Researcher: The target is an Hpt domain-containing protein from Flavobacteriaceae.

Target sequence: MDEVPNLDYICKLSAGNVTIKNKLINILKEEFPQDVINYHRKINNNELIEASQNVHKIKHKIMILGLVEDYNLSIKHELSLKENNIFFKEDFEIILKKISDYIIKIQE

Starting antibody Fv, numbered sequentially along each chain: VH: QVQLQQWGAGLLKPSETLSLTCGVYGESVKKYYWSWVRQPPGKRLEWIGEIRRKGGTLYHPSLKSRVTISLDMSKNQFSLNLTSVTAADTAVYFCARIYYRRGQVTQPWGQGTLVTVSS VL: DIQMTQSPSFVSASVGDRVTITCRASQGLEFNNAWYQQKPGKAPKLVIYAIALLQSGVPSRFSGSGSGTEFTLTISSLQPEDFATYYCQHDGLFPSFGQGTKLEIK

Predicted structure:
Amino acid sequence: MDEVPNLDYICKLSAGNVTIKNKLINILKEEFPQDVINYHRKINNNELIEASQNVHKIKHKIMILGLVEDYNLSIKHELSLKENNIFFKEDFEIILKKISDYIIKIQE
Amino acid sequence: QVQLQQWGAGLLKPSETLSLTCGVYGESVKKYYWSWVRQPPGKRLEWIGEIRRKGGTLYHPSLKSRVTISLDMSKNQFSLNLTSVTAADTAVYFCARIYYRRGQVTQPWGQGTLVTVSS
Amino acid sequence: DIQMTQSPSFVSASVGDRVTITCRASQGLEFNNAWYQQKPGKAPKLVIYAIALLQSGVPSRFSGSGSGTEFTLTISSLQPEDFATYYCQHDGLFPSFGQGTKLEIK
Repeated sequence: MDEVPNLDYICKLSAGNVTIKNKLINILKEEFPQDVINYHRKINNNELIEASQNVHKIKHKIMILGLVEDYNLSIKHELSLKENNIFFKEDFEIILKKISDYIIKIQE
Repeated sequence: QVQLQQWGAGLLKPSETLSLTCGVYGESVKKYYWSWVRQPPGKRLEWIGEIRRKGGTLYHPSLKSRVTISLDMSKNQFSLNLTSVTAADTAVYFCARIYYRRGQVTQPWGQGTLVTVSS
Repeated sequence: DIQMTQSPSFVSASVGDRVTITCRASQGLEFNNAWYQQKPGKAPKLVIYAIALLQSGVPSRFSGSGSGTEFTLTISSLQPEDFATYYCQHDGLFPSFGQGTKLEIK
């Protein structure tokens, strides 16, 4: 069963403060697309060690969106990239698309 | 319920190739990750490697040069080849399913195959 | 690479006893651990995954805990069918298993 992204954790972090909630959402909307671009650039250039650093940053956004299973897979991908192996690449890219599609739909 | 059944030759001479097959029943091989694990007599379990759909593989560094794991989607099977065997490769070999939840889940396992490398 | 060291290597206990098995990782783990039960001549069975989550069909007398580099498996009231060897595993990139703890029931 595939997890769906959600704002439950962001709502908890904001503790009912709408201004803080909206700030967290805006950071996500601004940073995540650029994070994805940077990741793909590193992958396409075969800079796998450097791509692992992008995965490290992205996985925390995955967790913030409540995607616990995807977070654990992202840890595996980060580690495999440090070993110059792309074993988890295709599954990680499915996660990236799921989040990208969700972020477009977020209402404040 | 998902079941794994394995088969292959259990007695080998040094320098031969170990070849085992694992049949997957009740689920598609396309859905999960699939692994081989071995256990030398009286010793701890040793992870060998795993394979995913589309044939990507990940192998333990100590075995990488000799191991090949393959997926046959038409037969719903996956296999292990280990080349140039020695007595150190004597073990019970298990196939297993891997999937990821809040951690790695390795379940179910095949019944095991004792592979003995003779002198 | 990460090594898992179990203690004790051997436990002799009576039905009804509480048994605790400890597993120590050689490095801090970002990943979780799992516990397996293996009876002679059989494949391992998953008991605990993700440190503390009970696998479906496993009796509730089994529990797991841990953090950092130390993990435990507890059987709260030992039953005759719990005789087995228990292995811990870390679920890192190249998973490794502990050396095992043989539990004998007297």

Modeller: All structures and binding effects here are computed, with no experimental measurement behind them.

Researcher: What do heavy T57L in CDR-H2 and light L93W in CDR-L3 do?

Modeller: The variant ranks lower than the start. Heavy T57 only grazes target N85 and F87, while light L93 rests against target L79, S80 and E83. The variant has no reliable predicted pose, so contacts cannot explain the drop.

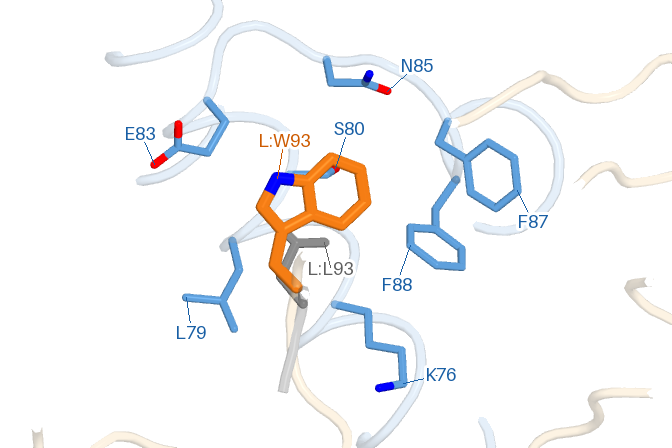
Light L93W near target L79, S80 and E83, with the old side chain gray, the new orange and target residues blue. Each close-up shows one of several predicted models, with close polar atoms joined by dashes; the text follows the consensus of the predictions, so the two can differ.

Researcher: And heavy G56P, in CDR-H2, with light L93F?

Modeller: That comes out far behind in the prediction. Heavy G56 lies at the edge of target F87. Proline restricts a backbone that glycine leaves flexible, but with the pose again uncertain, either edit could be responsible.

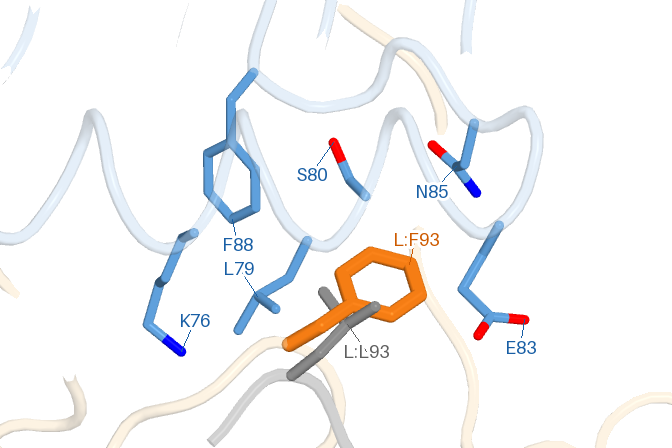
Light L93F near target L79, S80 and E83.

Researcher: What about heavy R53G with light L93I?

Modeller: The predicted effect is strongly negative. Glycine removes the side chain that forms a salt bridge with target D91. That may contribute, though there is no dependable pose to inspect. The start remains the running best.

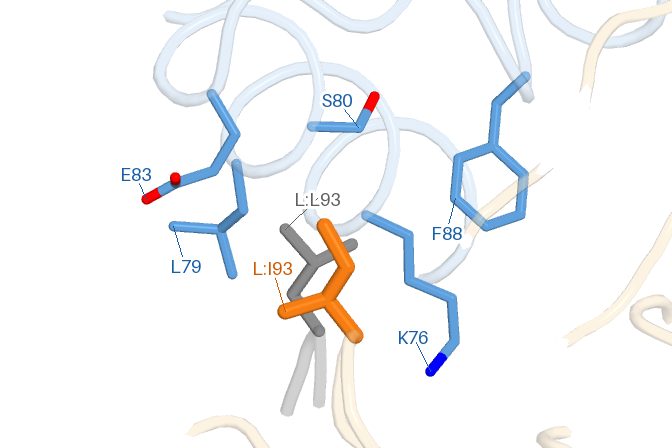
Light L93I near target L79, S80 and E83.

Researcher: How do heavy E50L and R52N, both in CDR-H2, fare?

Modeller: They come out ahead in the prediction and become the running best. Leucine keeps the glutamate's contact with target F87, plausibly a better partner for a nonpolar ring. Asparagine gives up the arginine's salt bridges to target E90 and D91, but still touches F87 and hydrogen-bonds to its backbone. The pair gains even though heavy Q104 and light G92 lose hydrogen bonds to target K76.

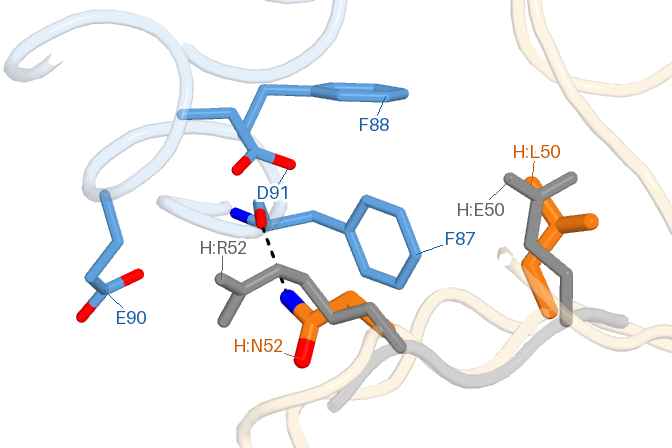
Heavy R52N and E50L near target F87, E90 and D91.

Researcher: From there, light G92P with light L93M?

Modeller: This variant ranks lower. Where glycine scarcely reaches target K76, proline makes a backbone hydrogen bond and also meets target L79. Methionine keeps the leucine's contacts with L79 and S80. The cost may lie elsewhere, as backbone hydrogen bonds disappear from heavy T57 to target N85 and from heavy R102 to target N72.

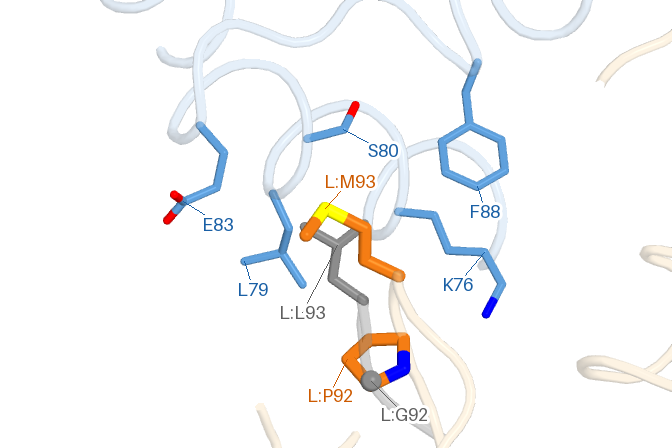
Light L93M and G92P near target K76, L79 and S80.

Researcher: And heavy G103D, in CDR-H3, with light L93I?

Modeller: They are predicted to be damaging. The glycine brushes target N72, whereas aspartate finds no stable partner. Isoleucine leaves target S80 and lies against K76, L79 and F88. Light D91 gains a salt bridge to K76, but the same heavy-chain backbone bonds go, and heavy R101 nears the like-charged target K98.

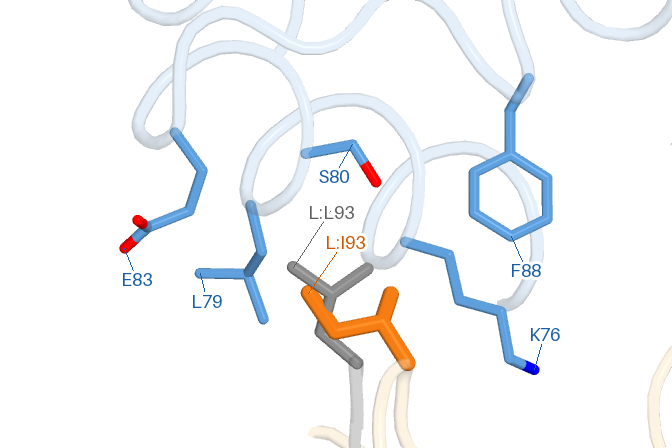
Light L93I near target K76, L79 and F88.

Researcher: What happens with heavy R102S and Q104F in CDR-H3?

Modeller: The predicted effect is positive, and both are carried forward. Serine drops the backbone bond to target N72 and only skims E69. Phenylalanine replaces a glutamine that hardly meets target K76, and settles against K76 and F88. Heavy Y100 shifts from those residues to target L73. A ring plausibly suits the lysine's hydrocarbon stem and the neighbouring aromatic, though neither edit is tested alone.

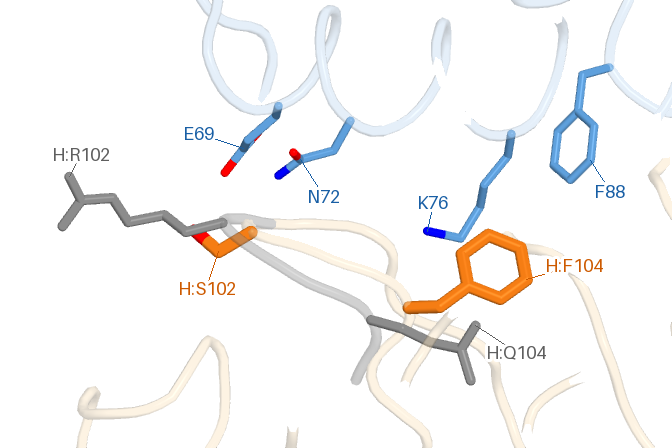
Heavy R102S and Q104F near target E69, N72, K76 and F88.

Researcher: How about heavy G56Q with light L93Y?

Modeller: It comes out behind in the prediction. Glutamine, like the glycine, stays peripheral to target F87. Tyrosine extends the leucine's reach to target K76, E83 and F88, while light F94 loses E83. The larger ring may displace its neighbour.

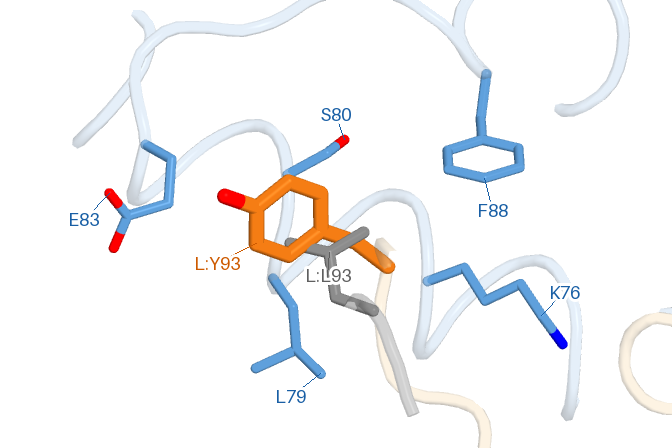
Light L93Y near target K76, L79, S80, E83 and F88.

Researcher: And heavy L50I with heavy K54Y, in CDR-H2?

Modeller: These are predicted to be advantageous, giving a new running best. Isoleucine still contacts target F87, tyrosine takes the lysine's place against target E90, and heavy R101 gains packing with target D2. Branching or a broad ring may improve the fit, but such similar contacts do not settle why.

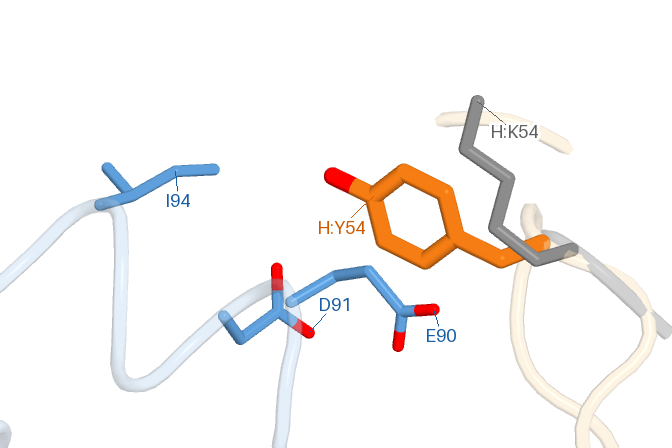
Heavy K54Y near target E90, D91 and I94.

Researcher: What about heavy I50L with heavy S102G?

Modeller: The pair ranks lower. Leucine keeps target F87, and glycine turns the serine's faint contact with target E69 into a backbone hydrogen bond. However, heavy R101 loses its packing and salt bridge with target D2, which may outweigh that bond and its escape from target K98.

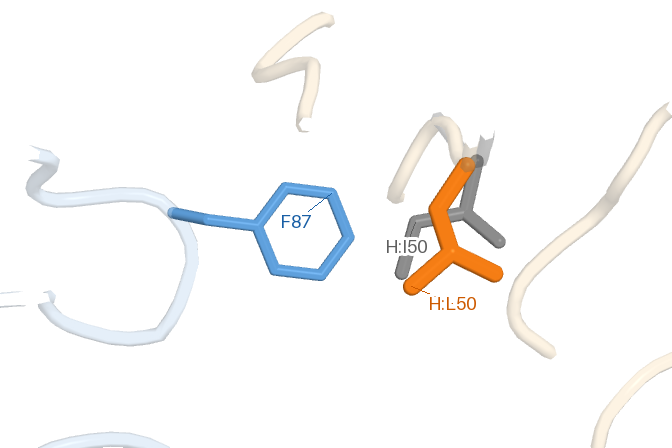
Heavy I50L beside target F87.

Researcher: Light D91Y together with light L93Y?

Modeller: The predicted effect is negative. Light position 91 keeps its backbone bond to target K76, which needs no particular side chain, and light Y93 adds target E83 and F88. Possibly the rings shift the binder, because light E30 loses its salt bridge to target K59 and heavy T57 its bond to N85.

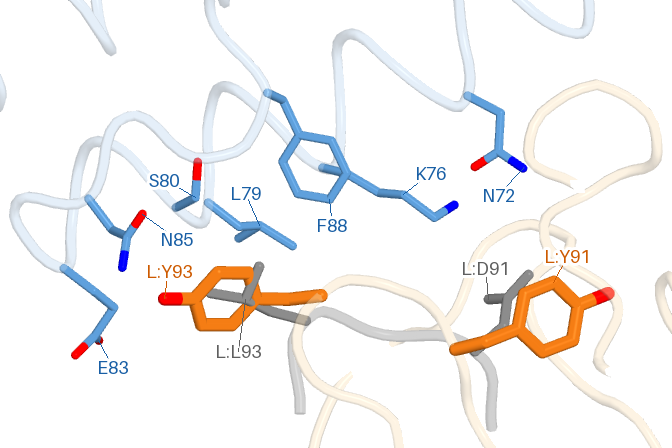
Light L93Y and D91Y near target K76, L79, E83 and F88.

Researcher: What do heavy G56Q and light L93Y do on the current running best?

Modeller: Here they rank far lower. Glutamine only brushes target I86, F87 and E90. Tyrosine again reaches target E83 as light F94 lets go of it. This time heavy T57 and L58 also lose their hold on target N85, perhaps explaining the steeper fall.

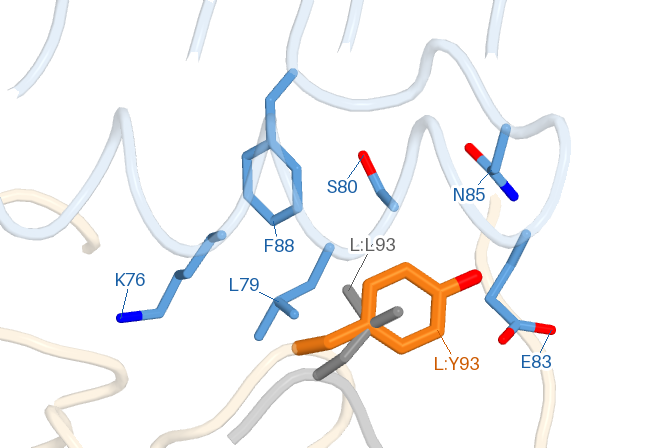
Light L93Y near target L79, S80, E83 and N85.

Researcher: And heavy I50E with light G92Y?

Modeller: That is predicted to be very damaging. Glutamate still touches target F87, but returns a charge beside the nonpolar ring, consistent with the earlier gain when it was replaced. Tyrosine adds a backbone bond to target K76 and contact with L79, yet light E30 loses its bridge to K59. Either edit could carry the cost.

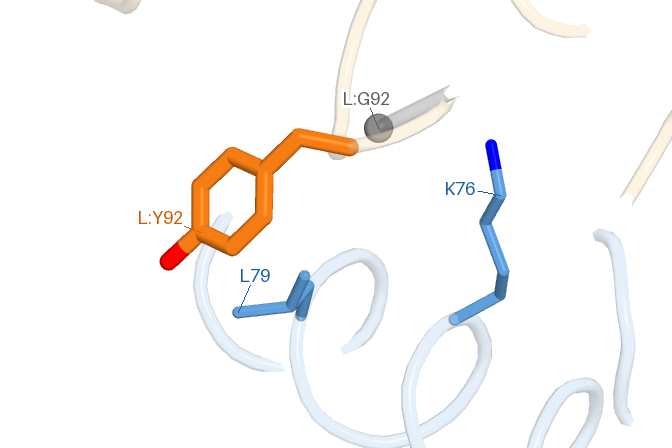
Light G92Y near target K76 and L79.

Researcher: How do heavy Y54F and light F31I, in CDR-L1, compare?

Modeller: They come out behind in the prediction. Heavy F54 keeps target E90 and adds D91 despite lacking the hydroxyl. The smaller light I31 hardly reaches target L79, which the ring covered. That loss may matter, as may the lost heavy-chain contacts with target N85 and D2.

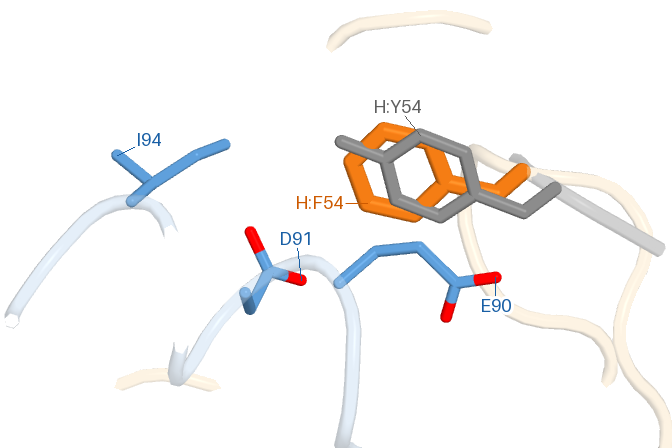
Heavy Y54F near target E90, D91 and I94.

Researcher: What about heavy Y54K with heavy T57S?

Modeller: This ranks lower. Serine preserves the threonine's backbone bond to target N85, but lysine makes only glancing contact with target E90, and heavy R101 no longer packs against D2. An opposite charge may not make up for the ring's surface.

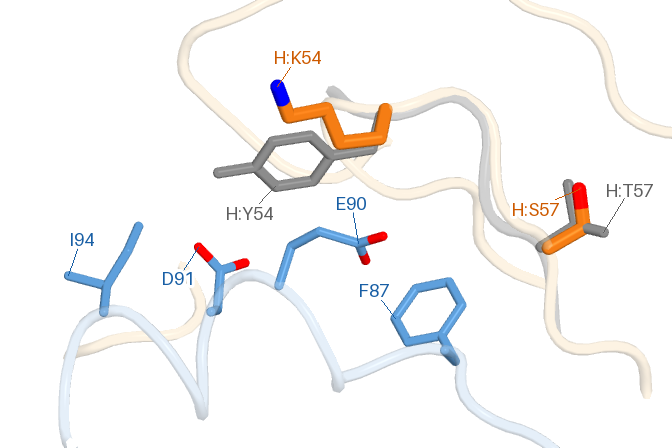
Heavy T57S and Y54K near target F87, E90 and D91.

Researcher: And heavy Y54R with light L93Y?

Modeller: The predicted effect is strongly negative. Arginine lies against target E90 as tyrosine did, without forming a salt bridge, and light Y93 adds target E83. Heavy T57 and L58 lose target N85, and heavy R101 loses packing with D2, suggesting disruption beyond the edited sites.

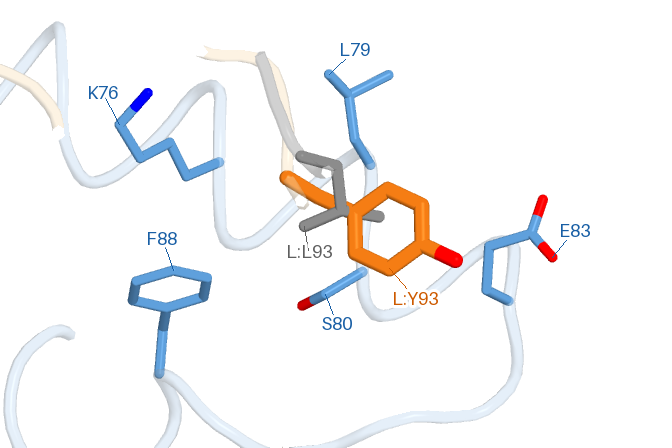
Light L93Y near target L79, S80 and E83.

Researcher: Which design is best overall?

Modeller: The one with heavy E50I, R52N, K54Y, R102S and Q104F and an unchanged light chain. It ranks far above the start, with a confidently predicted interface.

Final sequence: VH: QVQLQQWGAGLLKPSETLSLTCGVYGESVKKYYWSWVRQPPGKRLEWIGIINRYGGTLYHPSLKSRVTISLDMSKNQFSLNLTSVTAADTAVYFCARIYYRSGFVTQPWGQGTLVTVSS VL: DIQMTQSPSFVSASVGDRVTITCRASQGLEFNNAWYQQKPGKAPKLVIYAIALLQSGVPSRFSGSGSGTEFTLTISSLQPEDFATYYCQHDGLFPSFGQGTKLEIK

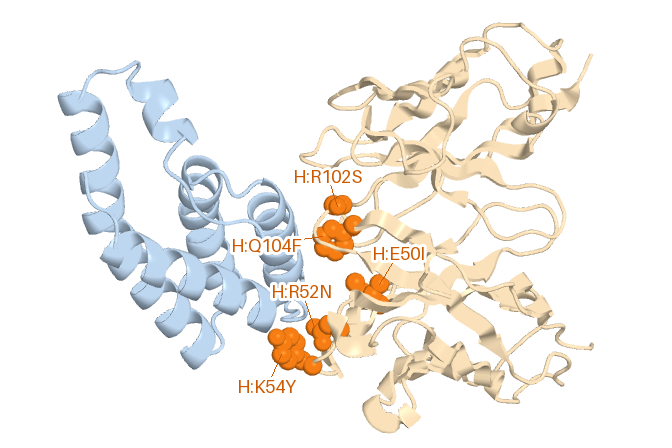
The final complex, target pale blue and binder pale orange, with side chains that differ from the start as orange spheres.

Researcher: What does this target want from a binder?

Modeller: The predictions favor nonpolar and aromatic cover for target F87 and F88, from heavy Y33, I50, L58 and F104. Around that, they favor heavy N52 bonding to the F87 backbone, a tyrosine at heavy 54 against target E90, and heavy T57 holding N85. The best design also pairs charges: heavy R53 with target D91, heavy R101 with D2, and light E30 with K59. Light F31 and L93 cover target L79, light F94 meets E83, and the light D91 backbone holds K76.

The predictions disfavor variants with glutamate at heavy 50, or with replacements for the glycines at heavy 56, heavy 103 and light 92. Every variant replacing light L93 also ranks lower, even when it touches more of the target. All these edits come in pairs, so each position's preference is an inference, but extra local contact often fails to pay when established contacts elsewhere are lost.